Side-chain changes in a nanobody designed against acylphosphatase

The target was an acylphosphatase from Alphaproteobacteria.

Target sequence: MKEIAYSIRVTGHVQGVAYRAWTRSEAQLLGVRGWVRNRGDGSVEALVAGPEDRVKEMVAAMSEGPGAARVTDVWTEPAEPANVPQGFKITG

Starting nanobody, numbered sequentially along the chain rather than by an antibody scheme: QLQLVESGGGLVQAGGSMRLSCAASGSISKGDIGWHRQAPGKQRELVAAIRGEKAWYDDSVKGRFTISRDNTKNTVYLQMNSLKVEDTAVYYCARSDYSDGYGLYWGQGTQVTVSS

Backbone model:
Amino acid sequence: MKEIAYSIRVTGHVQGVAYRAWTRSEAQLLGVRGWVRNRGDGSVEALVAGPEDRVKEMVAAMSEGPGAARVTDVWTEPAEPANVPQGFKITG
Amino acid sequence: QLQLVESGGGLVQAGGSMRLSCAASGSISKGDIGWHRQAPGKQRELVAAIRGEKAWYDDSVKGRFTISRDNTKNTVYLQMNSLKVEDTAVYYCARSDYSDGYGLYWGQGTQVTVSS
């Protein structure tokens, strides 16, 4: 399966609720790479790359989030898989 | 504290079937639980995962393996049919800690050996 990548923005009550740590654990479980960070506007931003069906499953998981989170919207834009680093890190 | 215990592995002839079980110490009704495998000399790879009623499968096992769960027993199963020699690996159950949103937990693994 060819790789795809998405730049992802998650809005709602998503900071201070272990969202980034949960995101890294889900990425490791699903075998996708990239990073996640908080944004100053209260949203969470991520960059995710991997096999198409795994990346789509990762986006679906991020729409739910951990139990303390309340996700309002998830916005995705295509990104270039070659520009996504290996591993999965919390960058900010 | 989350604990995962795999069982059901062993020796099977090619073309045969086997069912693996992963018993969890807590509820599995939420979050993702997955089966990974590690063949000799290779890195651990995701084989199948389940969240709610939705299942995902790696292309190498699609149509042959079925992941399922029993929430009343806190157990996830991997039914493996039409087994091939290349399915030989240690199979690990893995889960994210959904309650605190971090930590990937692994069981100790169960060996599956497929003979020709």

Every structure and outcome here came from computed predictions, and none from measurement.

1. The first variant changed binder aspartate 32 to isoleucine, in CDR1. Asp32 lay against Glu26 and Leu29 on a target helix, its negative charge close to that of the glutamate. Scoring the mutation suggested essentially unchanged binding, so the starting sequence remained the working design. Ile32 kept both contacts and reached target Leu30, while binder Trp56 lost its contacts with target Asp53 and Arg54. Any benefit from removing the charge repulsion may have been offset by an imperfect fit.

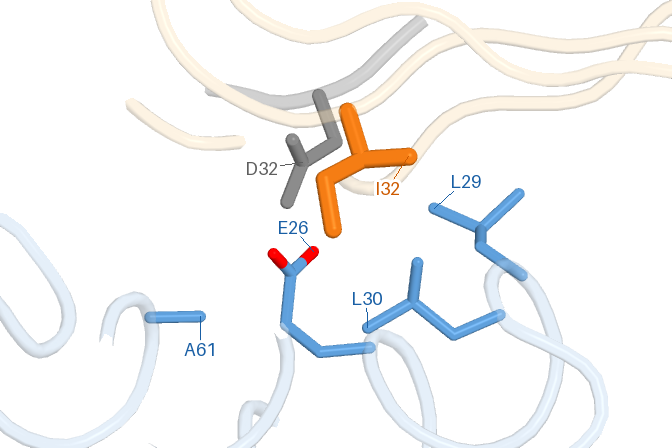
Binder aspartate 32 (gray) to isoleucine (orange), with target Glu26, Leu29, Leu30 and Ala61 in blue. Each close-up shows one of several predicted models, with close polar atoms joined by dashes; the text follows the consensus of the predictions, so the two can differ.

2. The same site took the mutation aspartate 32 to leucine, again replacing the acid beside target Glu26 and Leu29. For this mutation, the predicted binding verdict was strongly favorable, and Leu32 entered the working design. It rested on target Glu26, Leu29 and Leu30. Binder Arg51 gained a salt bridge to Glu26 and binder Trp56 reached Leu30, although hydrogen bonds to target Trp22 and Asp53 were lost. Since isoleucine had also removed the charge, shape probably mattered: leucine branches farther from the backbone and may have settled more easily against the target's leucines.

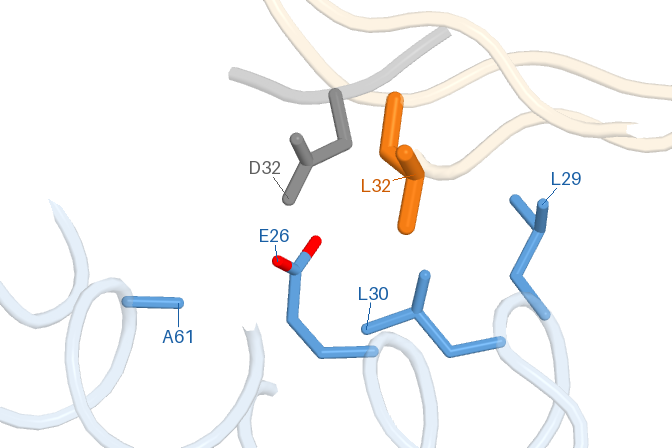
Binder aspartate 32 to leucine, with target Glu26, Leu29, Leu30 and Ala61.

3. In CDR3, a variant changed tyrosine 98 to methionine. The tyrosine had leaned on target Ala21 and Trp22. This variant was expected to bind on par with the working design and was not kept. Met98 only grazed target Trp22, Pro66 and Gly67, and the backbone of binder Leu104 lost a hydrogen bond to target Ser25. The ring's contacts apparently contributed little.

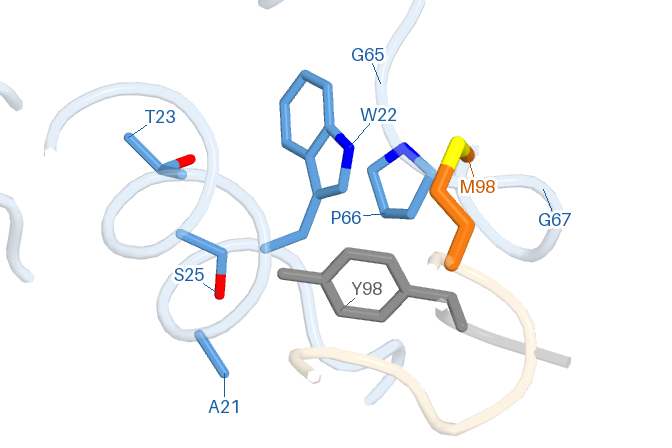
Binder tyrosine 98 to methionine, with target Ala21, Trp22, Pro66 and Gly67.

4. The mutation tryptophan 56 to alanine altered a CDR2 residue that spanned target Leu30, Asp53, Arg54 and Glu57. Scoring suggested much poorer binding, and Trp56 stayed. Ala56 made only faint contact with Asp53 and Glu57. Salt bridges formed elsewhere, from binder Arg51 to target Glu64 and from binder Lys62 to target Asp53, but did not compensate. A methyl group probably could not replace the broad surface that the indole ring had laid across the target.

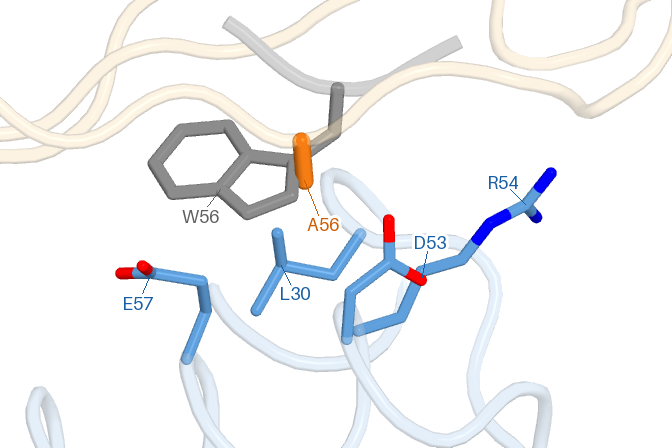
Binder tryptophan 56 to alanine, with target Leu30, Asp53, Arg54 and Glu57.

5. Next came arginine 95 to lysine, at a CDR3 position that just brushed target Leu29. The computed verdict on binding was neutral, and the arginine was retained. Lys95 touched Leu29 just as lightly, while binder Tyr98 gained a hydrogen bond to target Ser25 and binder Leu104 lost one. Exchanging positive side chains at so marginal a contact probably changed little that mattered.

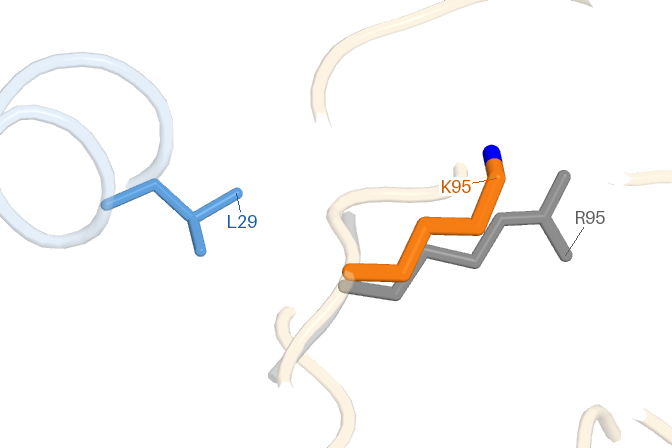
Binder arginine 95 to lysine, with target Leu29.

6. Another CDR3 variant changed glycine 103 to glutamine, where the glycine had made glancing contact with target Ser25. Its predicted binding matched that of the working design, which stayed as it was. Gln103 found no lasting partner on the target. Binder Tyr102 gained contacts with target Trp22 and Pro66, whereas binder His36 and Ala94 lost theirs with target Leu29, so the gains and losses may have cancelled.

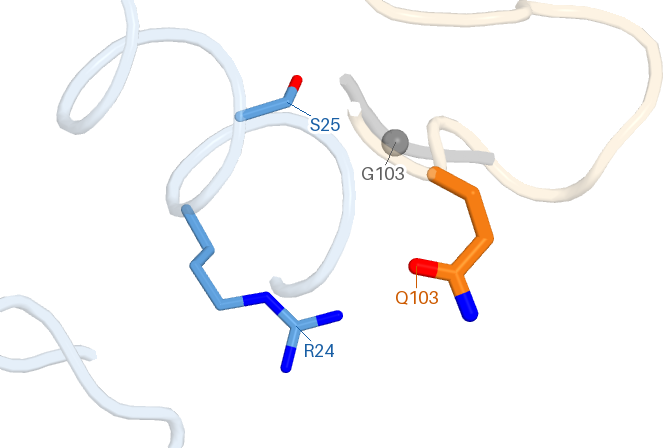
Binder glycine 103 to glutamine, with target Arg24 and Ser25.

7. In CDR1, the mutation isoleucine 33 to serine replaced a residue that scarcely reached target Leu29. Scoring suggested better binding, and Ser33 joined Leu32 in the working design. The serine made the same marginal contact and nothing else shifted at the interface, so the contacts did not explain the gain. An effect of the smaller, polar residue on the loop's conformation was one possibility.

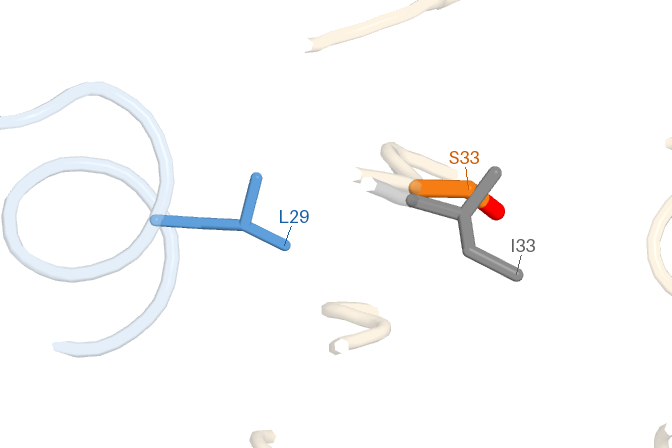
Binder isoleucine 33 to serine, with target Leu29.

8. A CDR2 variant changed aspartate 58 to phenylalanine. Asp58 had formed a salt bridge with target Arg54. Here the predicted binding verdict was strongly unfavorable, and the aspartate stayed. Phe58 hardly touched Arg54, although binder Trp56 and the backbone of binder Tyr57 picked up contacts with it. Either the missing salt bridge or the difficulty of housing a bulky ring could have been responsible, and this variant alone could not separate the two.

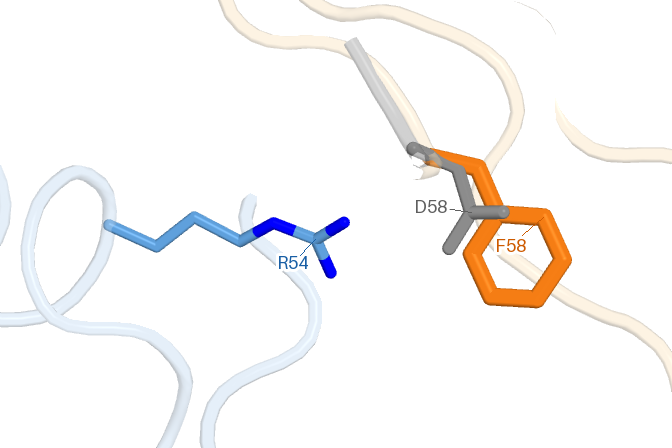
Binder aspartate 58 to phenylalanine, with target Arg54.

9. The mutation arginine 95 to glutamate reversed the charge of the CDR3 residue that lightly touched target Leu29. The variant was expected to bind about as well as the working design and was set aside. Glu95 had the same slight contact, with no changes elsewhere. With arginine, lysine and glutamate all faring alike, charge at this position seemed unimportant.

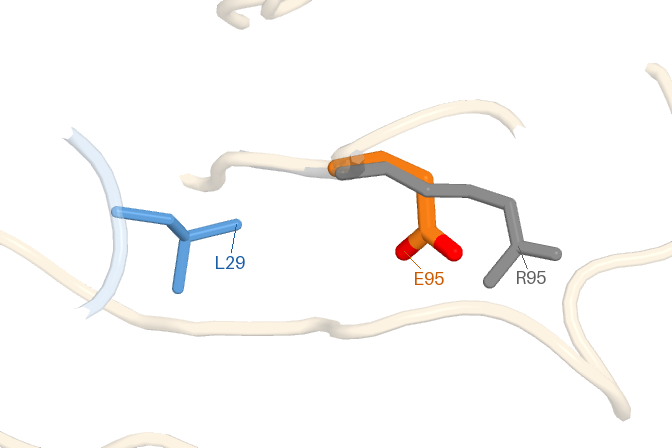
Binder arginine 95 to glutamate, with target Leu29.

10. In CDR2, a variant changed alanine 49 to aspartate. The alanine had sat just within reach of target Leu29 and Leu30. Scoring suggested far poorer binding, so Ala49 was retained. The complex could not be modelled with confidence, leaving no reliable contacts to interpret. A plausible cause was the cost of stripping water from a carboxylate to place it beside nonpolar side chains.

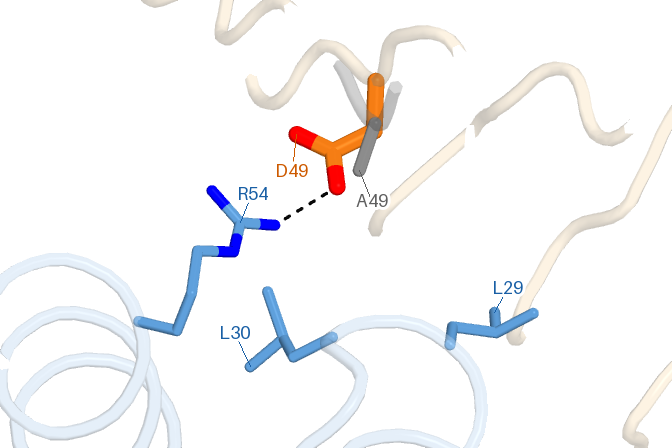
Binder alanine 49 to aspartate, with target Leu29, Leu30 and Arg54.

11. The mutation leucine 32 to arginine replaced the CDR1 side chain lying on target Glu26, Leu29 and Leu30. The computed binding verdict was strongly unfavorable, and Leu32 stayed. Arg32 kept those neighbors and formed salt bridges with target Glu26 and Glu57, while binder Arg51 lost its bridge to Glu26 and gained one to target Glu64. The new arginine probably competed with Arg51 and brought charge onto a patch better suited to a hydrocarbon. Extra salt bridges were thus no guarantee of better predicted binding.

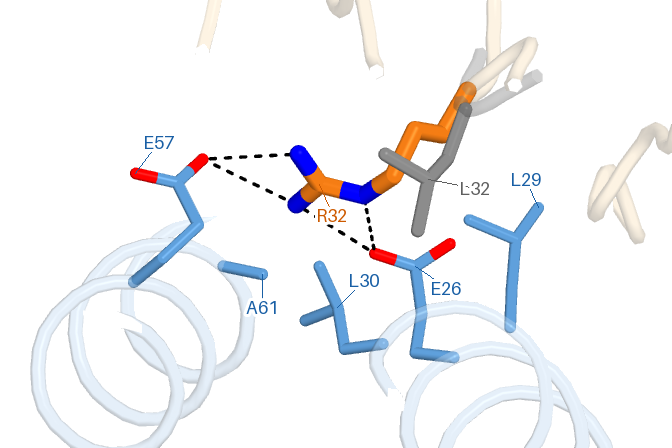
Binder leucine 32 to arginine, with target Glu26, Leu29, Leu30 and Glu57.

12. In CDR3, a variant changed leucine 104 to phenylalanine. Leu104 had nestled against Ser25, Gln28 and Leu29 on the target helix. This variant was predicted to bind more weakly than the working design and was dropped. Phe104 touched the same residues, so the contacts alone gave no explanation. The larger, flat ring may have matched the helix surface less closely.

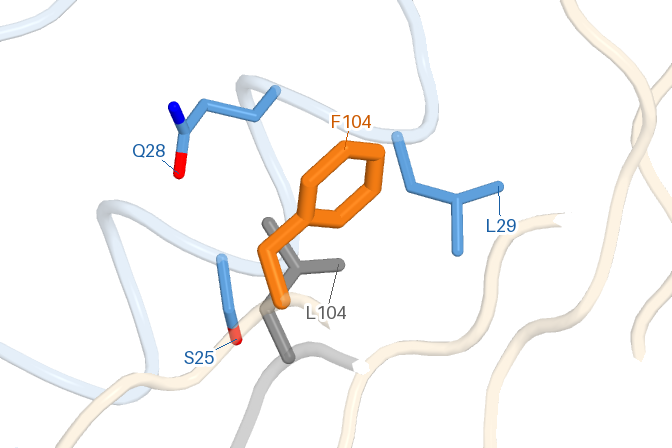
Binder leucine 104 to phenylalanine, with target Ser25, Gln28 and Leu29.

13. The mutation aspartate 58 to serine returned to the CDR2 residue paired with target Arg54. Scoring suggested roughly unchanged binding, and the working design kept Asp58. Ser58 made no salt bridge and only skimmed Arg54. The bridge therefore appeared dispensable, and the large penalty for phenylalanine more likely arose from its bulk or nonpolar character.

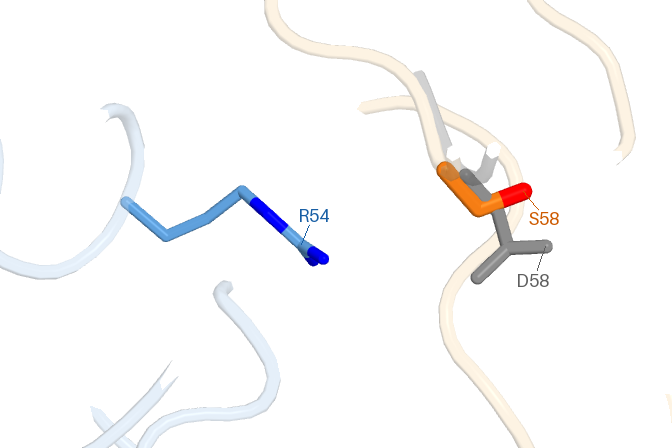
Binder aspartate 58 to serine, with target Arg54.

14. Another variant changed binder leucine 104 to aspartate, at the contact with target Ser25, Gln28 and Leu29. The verdict on modelled binding was strongly unfavorable, and the leucine remained. Asp104 touched only Ser25, and binder Ser96 no longer rested on that residue. The short, charged side chain probably gave up the nonpolar cover that leucine had provided for target Leu29.

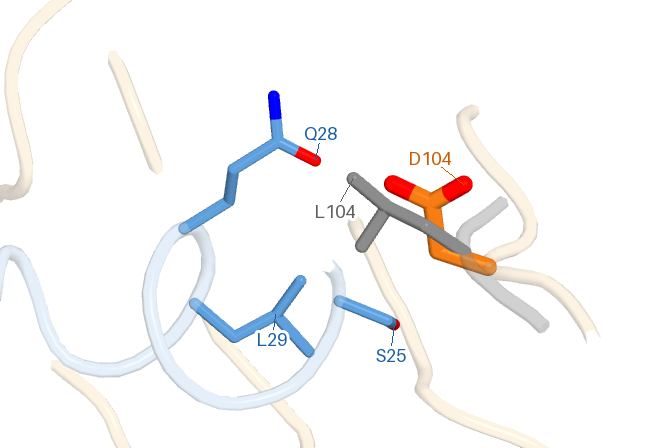
Binder leucine 104 to aspartate, with target Ser25, Gln28 and Leu29.

15. Next came leucine 32 to proline, at the CDR1 contact with target Glu26, Leu29 and Leu30. The variant was expected to bind far more weakly than the working design and was not kept. Pro32 failed to reach Leu30. In CDR3, Ser96 lost its contacts with target Ser25 and Glu26, although binder Tyr98 and Tyr102 made new ones. Proline's short reach and constrained backbone may both have hurt, again suggesting that nonpolar character alone was insufficient here.

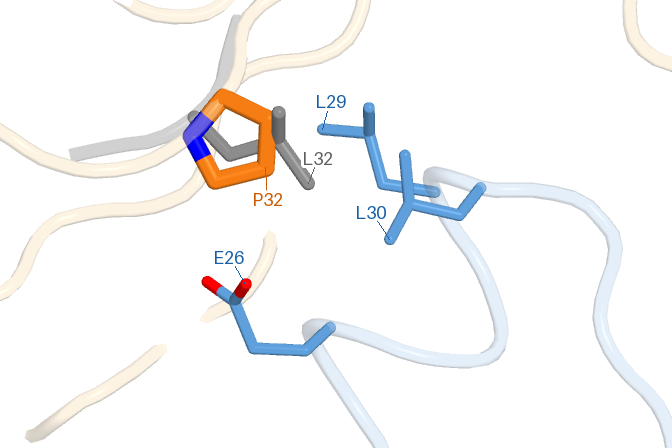
Binder leucine 32 to proline, with target Glu26, Leu29 and Leu30.

16. The mutation tryptophan 56 to lysine replaced the CDR2 ring, which in this working design lay on target Asp53 and Glu57. Scoring suggested much poorer binding, so Trp56 was retained. Lys56 touched only Glu57, and the new salt bridge to that residue came from binder Lys54 instead. Binder Asp59 also lost its hydrogen bond to the backbone of target Met1. Together with the alanine variant, this implied that the site needed a broad packing surface more than a complementary charge.

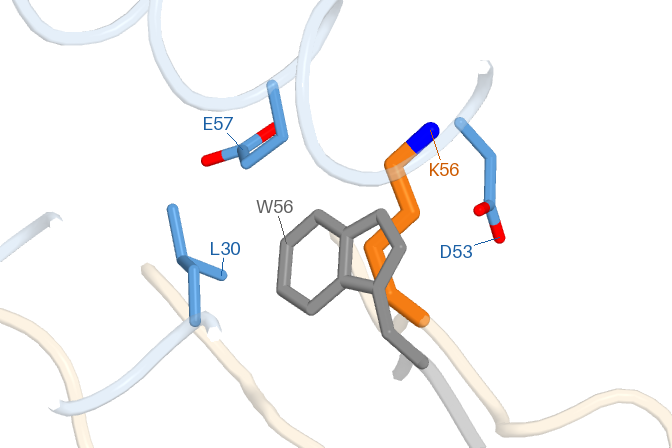
Binder tryptophan 56 to lysine, with target Leu30, Asp53 and Glu57.

17. A CDR3 variant changed tyrosine 98 to glutamate. Tyr98 had touched target Ala21 and Trp22 and hydrogen-bonded to the Ala21 backbone. The predicted binding verdict was neutral, and the tyrosine stayed. Glu98 instead met a target loop, contacting Pro66 and hydrogen-bonding to the backbone of Gly67, while binder Tyr102 took up contact with target Trp22. As with methionine, the position seemed tolerant, perhaps because alternative contacts lay nearby.

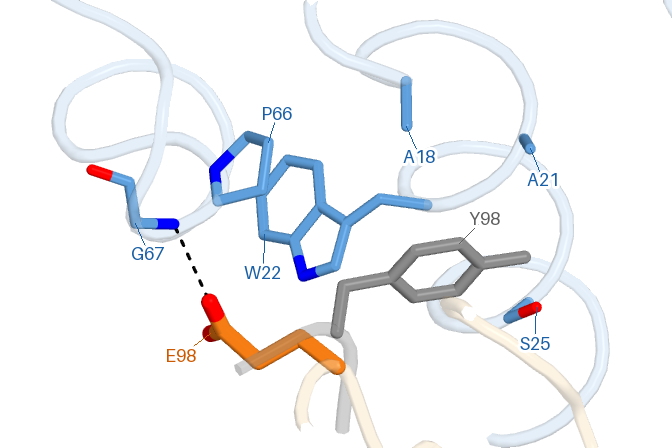
Binder tyrosine 98 to glutamate, with target Ala21, Trp22, Pro66 and Gly67.

18. The mutation leucine 104 to asparagine put a neutral, polar group at the binder's contact with target Ser25, Gln28 and Leu29. This variant was predicted to bind far more weakly than the working design and was dropped. Asn104 touched Ser25 and Leu29 and formed hydrogen bonds to Gln28 and, through its backbone, to Ser25. Elsewhere, binder Leu46 lost contact with target Leu30. Since asparagine and aspartate both fared poorly, the loss of leucine's nonpolar surface was a likelier cause than charge alone.

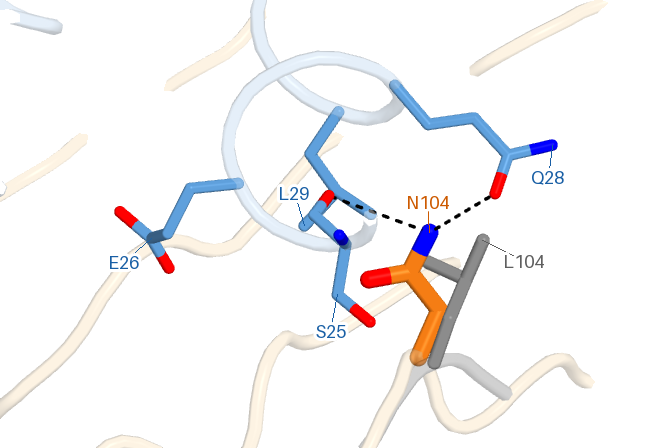
Binder leucine 104 to asparagine, with target Ser25, Glu26, Gln28 and Leu29.

19. In CDR3, a variant changed serine 96 to valine. Ser96 had rested on target Ser25 and hydrogen-bonded to target Glu26. Scoring suggested better binding, and Val96 entered the working design. Valine gave up the hydrogen bond but kept Ser25 and reached target Leu29, which binder Leu46 now touched too. Binder Tyr98 gained hydrogen bonds to target Trp22 and Glu26, while binder Asp58 lost its salt bridge to target Arg54. Fuller nonpolar cover of Leu29, with a replacement partner for Glu26, probably accounted for the gain.

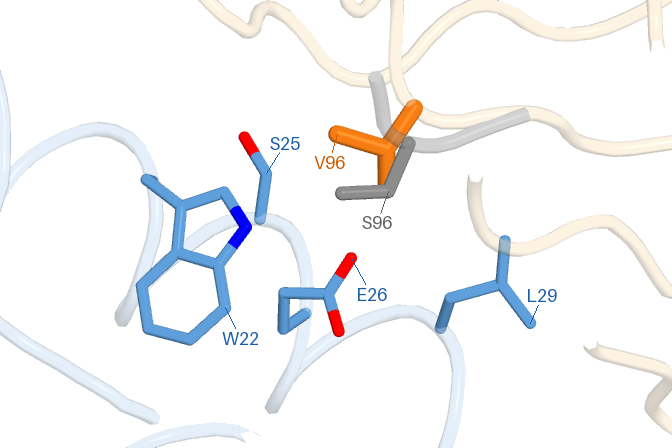
Binder serine 96 to valine, with target Trp22, Ser25, Glu26 and Leu29.

The best design overall combined aspartate 32 to leucine, isoleucine 33 to serine and serine 96 to valine. Its predicted binding was far better than that of the starting nanobody, and its interface was modelled with confidence.

Final sequence: QLQLVESGGGLVQAGGSMRLSCAASGSISKGLSGWHRQAPGKQRELVAAIRGEKAWYDDSVKGRFTISRDNTKNTVYLQMNSLKVEDTAVYYCARVDYSDGYGLYWGQGTQVTVSS

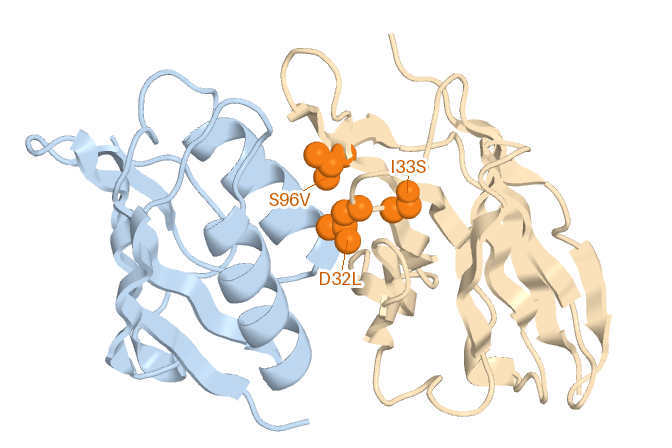
The whole final complex, with the target in pale blue, the binder in pale orange and the side chains that differ from the start as orange spheres.

Taken together, the predictions favored a binder that surrounded target Leu29 and Leu30 with well-fitted nonpolar side chains. That meant leucine at binder positions 32 and 104 and valine at 96, along with the broad ring of Trp56 across target Asp53, Arg54 and Glu57. Serine was preferred to isoleucine at binder position 33, for reasons the contacts left open. In the final model, binder His36, Leu46 and Ala94 also met target Leu29, binder Arg51 bridged target Glu26 and Glu57, and binder Tyr102 lay on target Trp22 and Pro66, though none of these binder residues was varied.

On the binder, the predictions argued against charge or proline at position 32, polar residues or phenylalanine at 104, alanine or lysine at 56, an acid in place of Ala49, and a bulky ring at 58. Positions 95, 98 and 103 tolerated the substitutions tried, as 58 did serine. Against this target, predicted binding generally gained more from nonpolar side chains of suitable shape than from added salt bridges or hydrogen bonds.